ExsC is a regulatory protein that helps control type III secretion in Pseudomonas aeruginosa. The site considered here is largely helical and mixes aromatic side chains with charged and polar ones.

ExsC sequence: MDLTSKVNRLLAEFAGRIGLPSLSLDEEGMASLLFDEQVGVTLLLLAERERLLLEADVAGIDVLGEGIFRQLASFNRHWHRFDLHFGFDELTGKVQLYAQILAAQLTLECFEATLANLLDHAEFWQRLLPCDSDREAVAAVGMRV

Starting antibody Fv: VH: QVQLQESGPGLVKPSETLSLTCTVSGFSYIAYDSHWVRQAPGKGLEWLGVINARGKTYYNTPFTSRLTISVDTSKNQFSLKLSSVTAADTAVYYCARGLSVYMRHWGQGTLVTVSS VL: EIVLTQSPDFQSVTPKEKVTITCRASQSGIFPVHWYQQKPDQSPKLLIKHASQSLSGIPSRFSGSGSGTDFTLTINSLEAEDAATYYCQQNYFGIFTFGQGTKLEIK

Backbone model:
């Protein structure tokens, strides 16, 4: 079974658990979700790298002070303990929080744990660093941690 | 609701290995990190270590040489082994599960006494 | 290494009073503290995550605040069932640390 088919089977199972009618990657290997009308998450299959990338928008760059960049860098120094890291999307001017799941580790359990941690941290940082969400919603999901 | 239950011997002799198992039930749909925490009689909470959903383990510094945490996903269980115990290891042992920075669900705890 | 110092260690309180418990971290981390309640002979229960976010099912009289190194748990209008020991907890880059605890008793 190729990686795209494996991911889509996993996403279909996940969708069933959270009450979505369907969830699958588009032809670009992407899917988008909006949790609690607040946290947008983009899934991207990096097939050549054999991993699934999860990204959440956190804040716009114009709300960041100098001390916050140091804190984000300090978080990234220890990314391996949380399996999460920050980045900055130069094109949109947004700070994002990222997670990666290797294809070899890609199970429903690992996906759900990774997503839950991503959402929990993204929600916390959004409250600390205000973010204007203008992402087009593909699906809305309620999730409590 | 997620439920956690510790099991194992309540009495362990000095120098032996303390071994506990935590059974997860109640249809946990969120794959949390799995923790062990202990509480000596009349004392506060002490974090021992964690195994995350990717199988990585992290131990509190005083326990790095004696502590092993493992998981058996087929049985929905995770386990603690603490070697070379002394009377100072007498405590109530809790299993707990949570996200990366806090513990959401806790077991009821089990008292382990280290005594000859 | 991080030390979390709670204040007070012990407080005897009257029902309906407002109670404030503080937690001070020896160093500023990126993550705020989380608060747990442990009633006598029971396991801990998470009340507040990320300094101020109440868990589902937690009475509204519990609230949390703070940032940096100074955090506060507040119980507005104490109930008899709130007699317990309260712990703050922080993850400082992978190491989980608890405060020493604050015991509340009902007068």
């Amino acid at each position: 079974m190729d990686l795209t088919s494996k991911v889509n089977r996993l996403l279909a199972e996940f969708a069933g658990r959270i009450g979505l009618p369907s969830l699958s990657l588009d032809e670009e290997g992407m899917a988008s979700l909006l949790f609690d009308e607040q946290v947008g998450v983009t899934l991207l299959l990096l097939a050549e790298r054999e991993r699934l990338l999860l990204e959440a928008d956190v804040a716009g760059i114009d709300v960041l002070g100098e001390g916050i960049f140091r804190q984000l860098a300090s978080f990234n120094r220890h990314w391996h303990r949380f399996d999460l890291h920050f980045g900055f999307d130069e094109l949109t001017g947004k700070v994002q929080l990222y997670a990666q799941i290797l294809a070899a580790q890609l199970t429903l359990e690992c996906f759900e744990a990774t997503l839950a941690n991503l959402l929990d941290h993204a929600e916390f940082w959004q409250r600390l660093l205000p973010c204007d969400s203008d992402r087009e919603a593909v699906a809305a999901v309620g999730m409590r941690v | 609701q997620v439920q956690l239950q510790e099991s194992g011997p309540g009495l362990v002799k000095p120098s032996e290995t303390l071994s506990l198992t935590c059974t997860v039930s109640g249809f946990s749909y969120i794959a949390y990190d799995s923790h062990w925490v202990r509480q000596a009689p009349g004392k506060g909470l002490e974090w021992l270590g964690v195994i995350n959903a990717r199988g990585k383990t992290y131990y509190n510094t005083p326990f790095t040489s004696r502590l092993t945490i493992s998981v058996d996903t087929s049985k929905n269980q995770f386990s603690l082994k603490l070697s070379s115990v002394t009377a100072a290891d007498t405590a109530v042992y809790y299993c707990a599960r949570g996200l990366s920075v806090y513990m959401r669900h806790w077991g009821q705890g089990t008292l382990v006494t280290v005594s000859s | 290494e991080i030390v979390l110092t709670q204040s007070p260690d012990f407080q005897s309180v009257t029902p309906k009073e407002k109670v404030t418990i503080t937690c001070r971290a020896s160093q500023s981390g990126i993550f705020p503290v989380h608060w747990y309640q442990q009633k006598p002979d029971q396991s801990p229960k998470l009340l507040i995550k990320h300094a101020s976010q109440s868990l589902s099912g937690i009475p509204s009289r519990f609230s949390g605040s703070g940032s940096g190194t100074d955090f506060t748990l507040t119980i507005n209008s104490l109930e008899a069932e709130d007699a317990a020991t309260y712990y703050c907890q922080q993850n400082y880059f992978g190491i989980f640390t608890f405060g020493q605890g604050t015991k509340l008793e009902i007068k």

All structures are modeled, and the effects on binding are estimates that no experiment has tested. Numbering runs sequentially along each chain. Antibody residues are marked VH or VL, and unmarked residues belong to ExsC. Each variant is compared with the working design, the best so far.

The first swap, VL Q53E, replaces a glutamine resting against Arg127. Predicted affinity is essentially unchanged, and the swap is not kept. The glutamate forms a salt bridge with Arg127 but lies near Glu123, so attraction and repulsion may cancel.

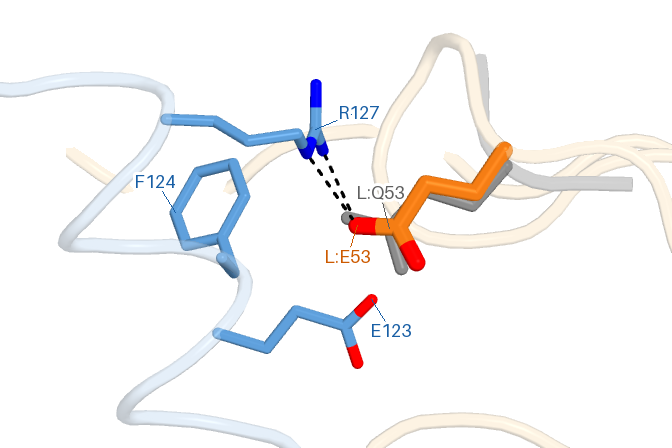
VL Q53E with Glu123, Phe124 and Arg127, showing the old side chain in gray, the new in orange and target residues in blue. Only one of the repeated predictions is pictured each time, with dashes for its possible hydrogen bonds; the discussion ignores those that don't recur across predictions.

VH Y29R+V101F+M103I with VL Q53E alters a tyrosine against Arg17, a valine against Phe82, a methionine without steady target contact and the same glutamine. The predicted effect is neutral. VH Phe101 reaches Phe82 and His121, and VL Glu53 pairs with Arg127, but VH Ser100 loses its hydrogen bond to His121, perhaps offsetting these gains.

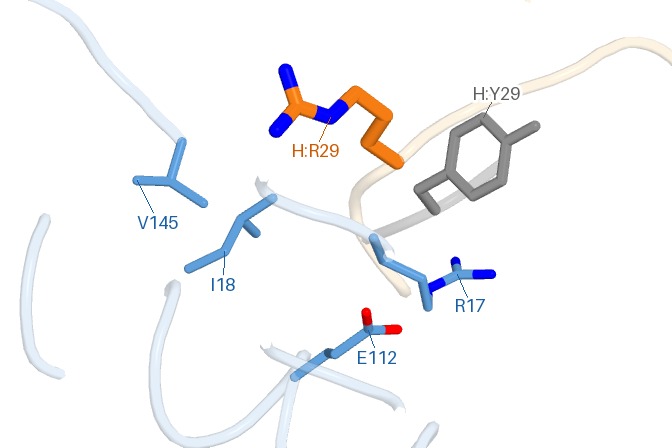
VH Y29R with Arg17, Ile18, Glu112 and Val145.

VH Y29R+V101F changes only the residues facing Arg17 and Phe82. Predicted affinity decreases sharply. No reliable binding arrangement emerges, so contacts cannot explain why the pair is tolerated within the preceding combination.

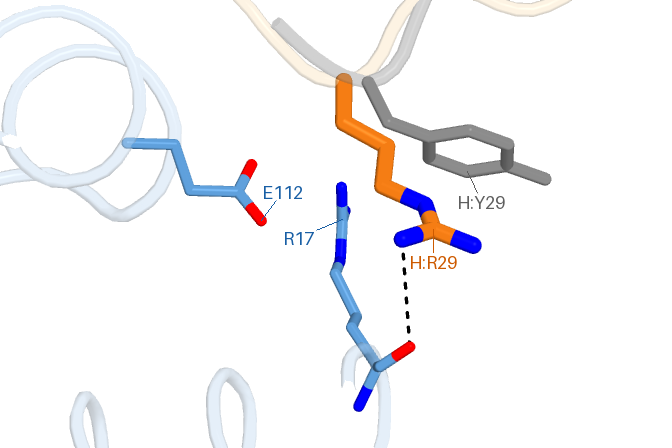
VH Y29R with Arg17 and Glu112.

VH V101F with VL Q53E again replaces the partners of Phe82 and Arg127. This variant is expected to be a weaker binder. The new ring touches Phe75, Phe82 and His121, and the salt bridge forms, but contacts with Arg17 and Glu109 vanish, as does the VH Ser100 bond to His121. Accommodating the ring may disturb its neighbors.

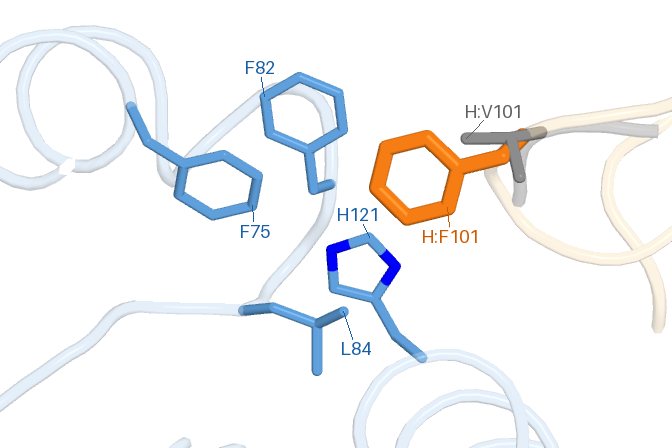
VH V101F with Phe75, Phe82, Leu84 and His121.

VH L99V with VL Q53Y shortens a leucine lying against Ala116, Asn117, Asp120 and Val145, and makes the partner of Arg127 aromatic. The predicted effect is strongly negative. The complex cannot be modeled with confidence, and neither swap can be blamed individually.

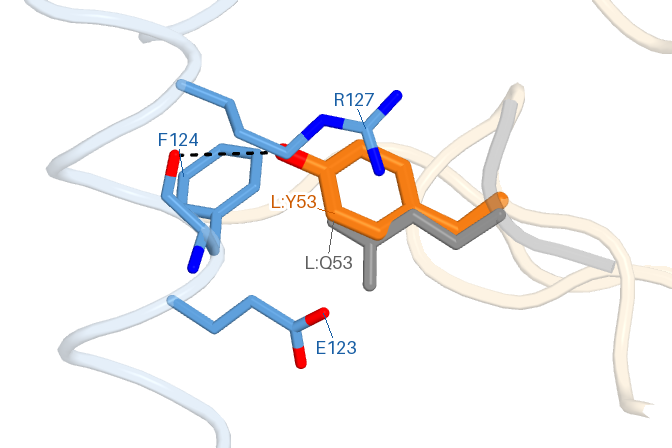
VL Q53Y with Glu123, Phe124 and Arg127.

VL H50I replaces a histidine that hydrogen-bonds to Asp120 and leans on Phe124. It is predicted to impair binding severely, leaving the antibody's placement uncertain. Isoleucine offers neither a hydrogen-bonding side chain nor a flat ring, and either loss may matter.

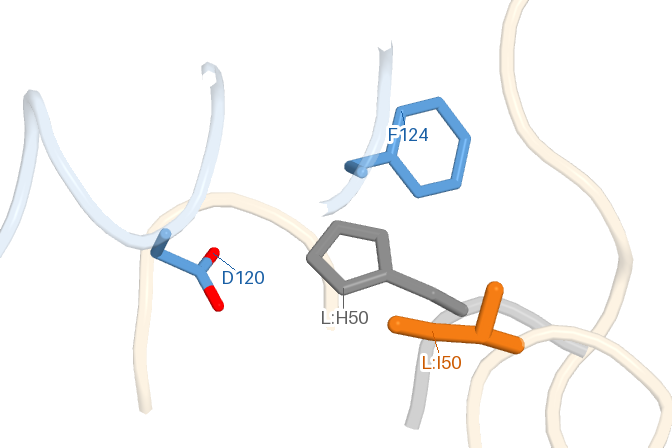
VL H50I with Asp120 and Phe124.

VH R54G+L99N+V101F with VL S54L removes an arginine bonded to Asp83, Thr114 and the Gln100 backbone. It also changes the leucine at Asp120, the valine at Phe82 and a serine without steady contact. Predicted affinity holds level. The antibody shifts, VH Asn99 hydrogen-bonds to Asp120, and VH Phe101 meets Asp120, His121 and Phe124, possibly compensating for the missing arginine.

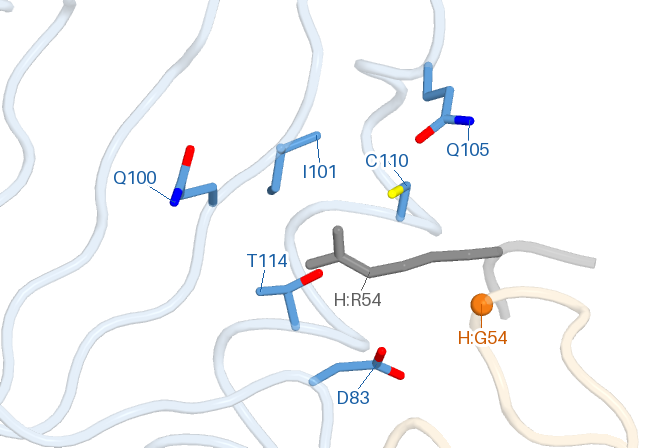
VH R54G with Asp83, Gln100, Cys110 and Thr114.

VL G94D adds an acid where glycine only grazes Arg81 and Phe82. Predicted affinity decreases. The aspartate touches Arg81 without forming a salt bridge, and the antibody moves, costing VH Arg54 its bond to the Gln100 backbone. Glycine's smallness or flexibility may suit this loop.

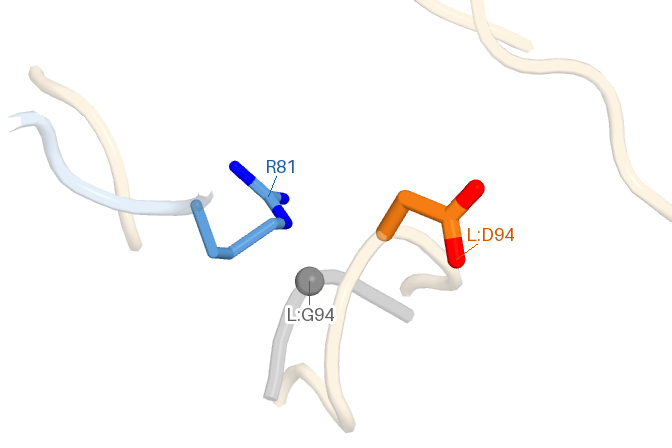
VL G94D with Arg81.

VL F93H+G94M changes that glycine and the adjacent phenylalanine, which lies against Ser74 and His78. A much weaker binder is expected, with no dependable model of the complex. Bulk in place of glycine may contribute, though the swaps are not separated here.

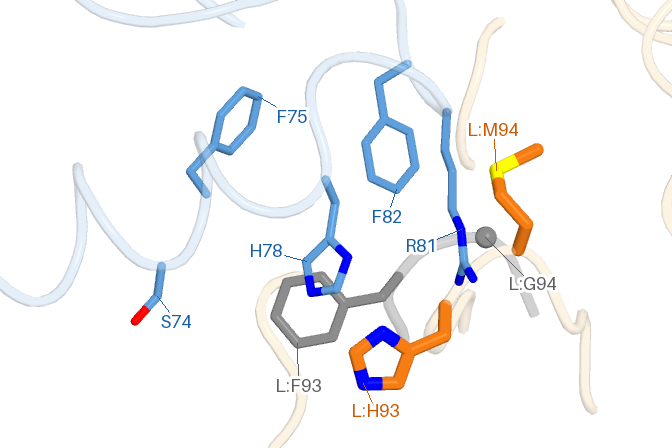
VL F93H+G94M with Ser74, Phe75, His78, Arg81 and Phe82.

Still on the starting sequence, VH Y29R+L99N+V101F+M103I replaces side chains touching Arg17, the Asp120 region and Phe82, plus the noncontacting methionine. The combination is predicted to improve binding and becomes the working design. In a shifted complex, VH Asn99 sits against Asp120 and VH Phe101 against Asp120, His121 and Phe124, while the other two make no steady contact. Aromatic packing plausibly helps, but the credit belongs to the set, since earlier variants containing VH V101F bring no gain.

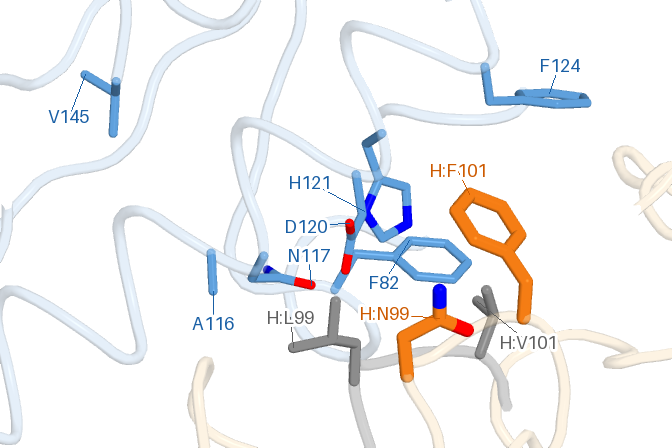
VH L99N+V101F with Phe82, Asn117, Asp120, His121 and Phe124.

VH R54L replaces the arginine that now pairs with Asp83 and lies along Ala113 and Asn117. The predicted effect is negligible, and arginine stays. Leucine settles against Cys110 and Ala113, suggesting that nonpolar contact can stand in for the salt bridge.

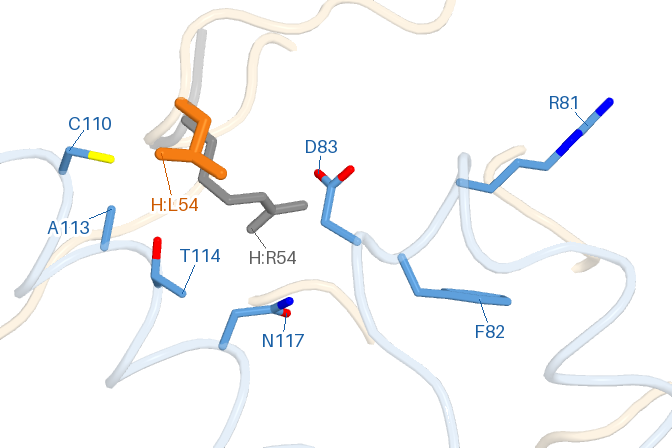
VH R54L with Asp83, Cys110, Ala113 and Asn117.

VH F101K puts lysine in place of the ring against Asp120, His121 and Phe124. Predicted affinity decreases steeply, and the modeled placement becomes unreliable. Despite the nearby aspartate, a flexible cation seems a poor substitute for nonpolar packing.

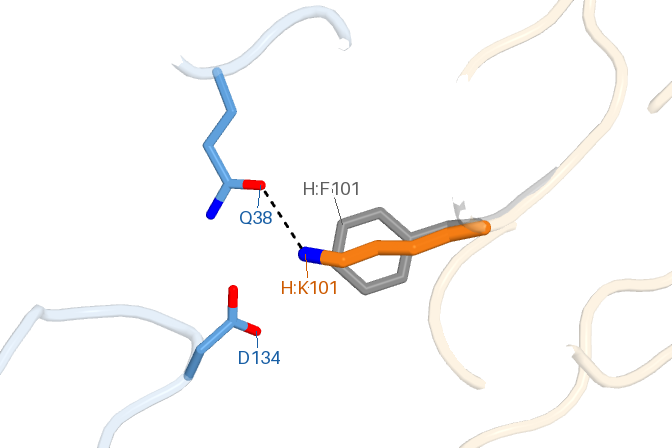
VH F101K with Gln38 and Asp134, the previous antibody superimposed on the new placement.

VL I30V trims an isoleucine touching Phe75 and Trp125. Binding is predicted to stay much the same, and the swap is set aside. Valine retains the Trp125 contact, which may be sufficient.

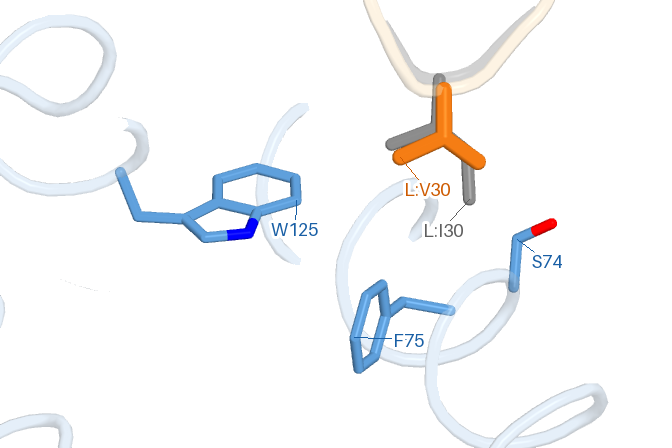
VL I30V with Ser74, Phe75 and Trp125.

VL F31Y adds a hydroxyl to a ring nestled among Phe75, Phe82, His121 and Phe124. An equally strong binder is expected, so phenylalanine remains. Tyrosine keeps those contacts and hydrogen-bonds to His121 and Trp125, but the antibody shifts and VH Phe101 loses Phe124, perhaps an even trade.

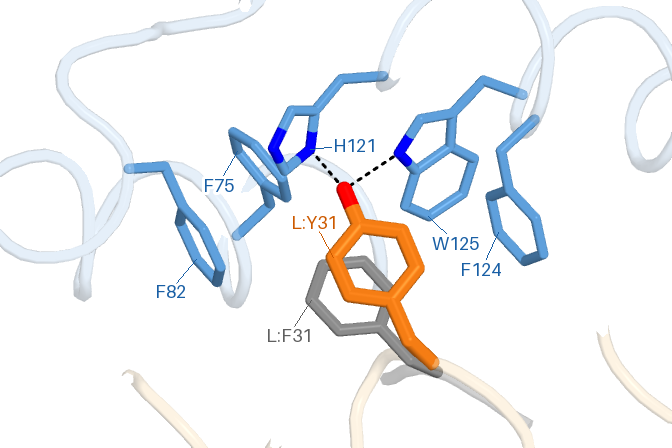
VL F31Y with Phe75, Phe82, His121, Phe124 and Trp125.

VL F93Q replaces a residue whose ring meets His78 and Phe82 and whose backbone bonds to Arg81. Predicted affinity hardly moves, and the working design stands. Glutamine touches and hydrogen-bonds to His78, which may make up for the ring.

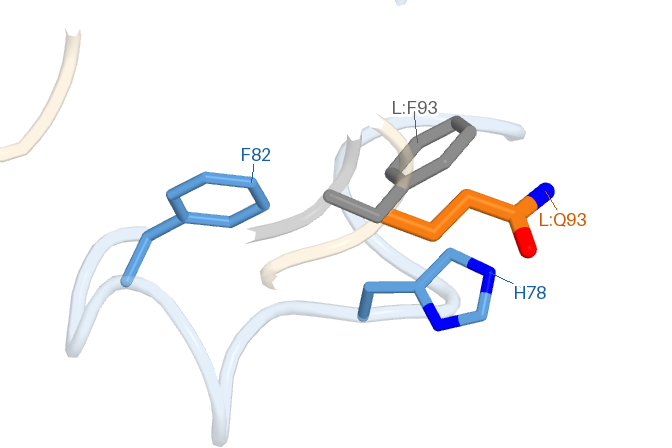
VL F93Q with His78 and Phe82.

VH Y58E exchanges a tyrosine that rests on Arg81 and bonds to its backbone. The predicted effect is positive, and the swap is carried forward. Glutamate forms a salt bridge with Arg81, while a shift brings VH Tyr32 to Ala116, Asn117 and Asp120. Both charge pairing and repositioning may contribute.

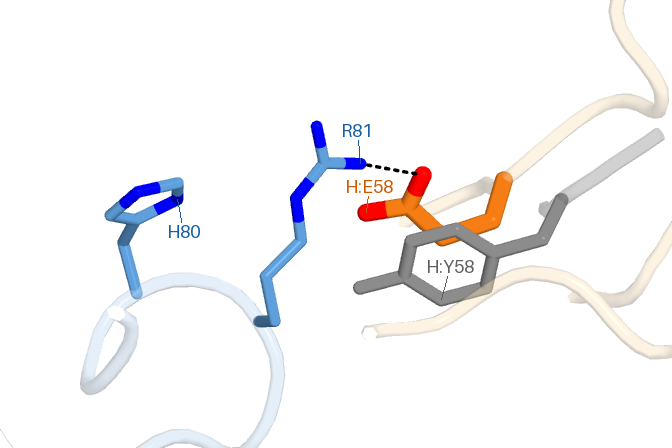
VH Y58E with His80 and Arg81.

VH F27Y+R29H+R54Y with VL F31M changes two residues with only glancing contacts, the arginine bonded to Asp83, Gln100 and Thr114, and the ring against Phe82, His121 and Phe124. These swaps are predicted to impair binding and are dropped. VH Tyr27 bonds to Glu112 and VH Tyr54 to Cys110 and Thr114, but VL Met31 merely brushes Phe124. Lost aromatic packing is a plausible cause, since other variants tolerate losing VH Arg54, although no swap is isolated.

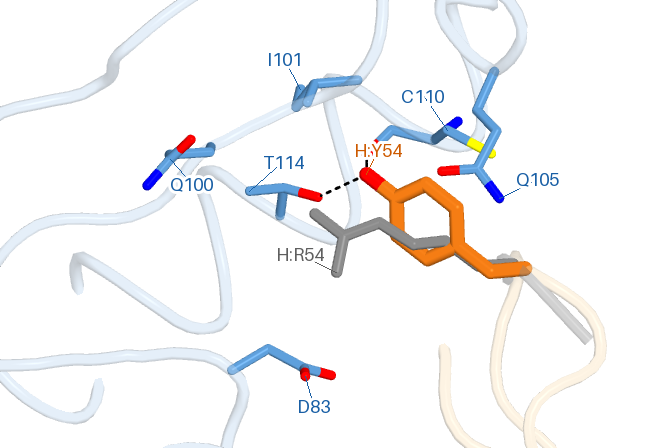
VH R54Y with Asp83, Gln100, Gln105, Cys110 and Thr114.

VH N52L+E58Y replaces an asparagine that skims Asp83 and returns the glutamate paired with Arg81 to tyrosine. Predicted affinity increases, and both swaps are kept. Local contacts do not explain this, as VH Leu52 has no steady partner and VH Tyr58 scarcely reaches Arg81. The gain may come from another shift, which pairs VH Arg29 with Asp120 and sets VH Ile30 against Glu112 and Leu115.

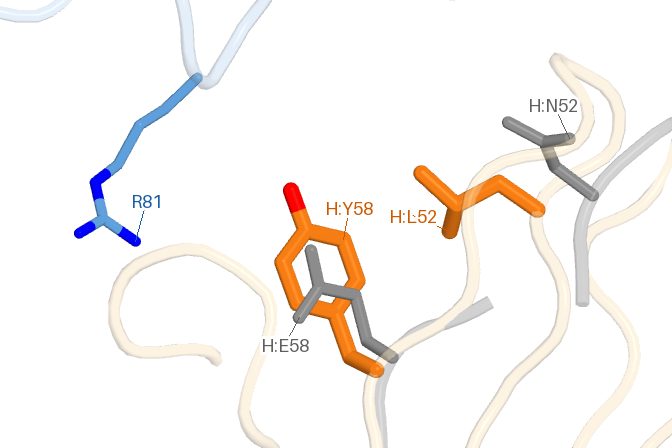
VH N52L+E58Y with Arg81, the previous antibody superimposed on the new placement.

This last variant is the best overall. It carries VH Y29R+N52L+L99N+V101F+M103I with VL unchanged, has a confidently modeled interface, and is expected to be a far stronger binder than the start.

Final sequence: VH: QVQLQESGPGLVKPSETLSLTCTVSGFSRIAYDSHWVRQAPGKGLEWLGVILARGKTYYNTPFTSRLTISVDTSKNQFSLKLSSVTAADTAVYYCARGNSFYIRHWGQGTLVTVSS VL: EIVLTQSPDFQSVTPKEKVTITCRASQSGIFPVHWYQQKPDQSPKLLIKHASQSLSGIPSRFSGSGSGTDFTLTINSLEAEDAATYYCQQNYFGIFTFGQGTKLEIK

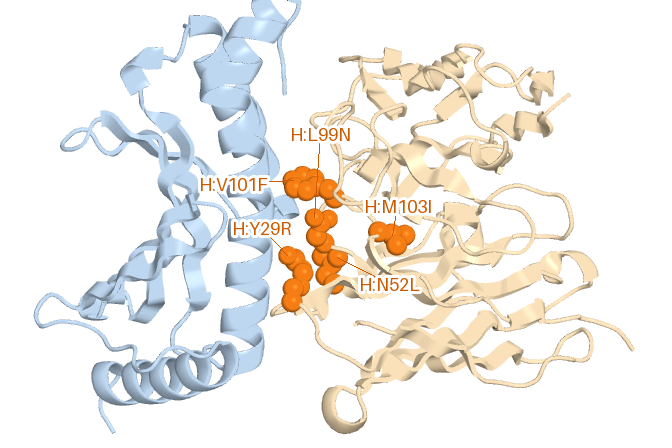
The final complex, with ExsC in pale blue, the antibody in pale orange and side chains that differ from the start as orange spheres.

The predictions favor covering the aromatic patch of Phe75, Phe82, His121, Phe124 and Trp125 with rings at VL 31 and VH 101, the latter together with its accompanying VH swaps. An aliphatic residue at VL 30 and histidine at VL 50 complete that cover. Around Asn117 and Asp120, the favored design presents polar partners in VH Asn99, VH Ser100 and VH Arg29, while VH Ile30 packs along the same helix.

The edges are more permissive. VH 54 accepts arginine or leucine, VL 93 phenylalanine or glutamine, and VL 53 glutamine or glutamate, while the preference at VH 58 appears to depend on context. The predictions argue against lysine at VH 101, isoleucine at VL 50 and aspartate in place of VL Gly94. They also favor judging swaps in combination, because a new salt bridge or hydrogen bond can be offset when the antibody shifts on its target.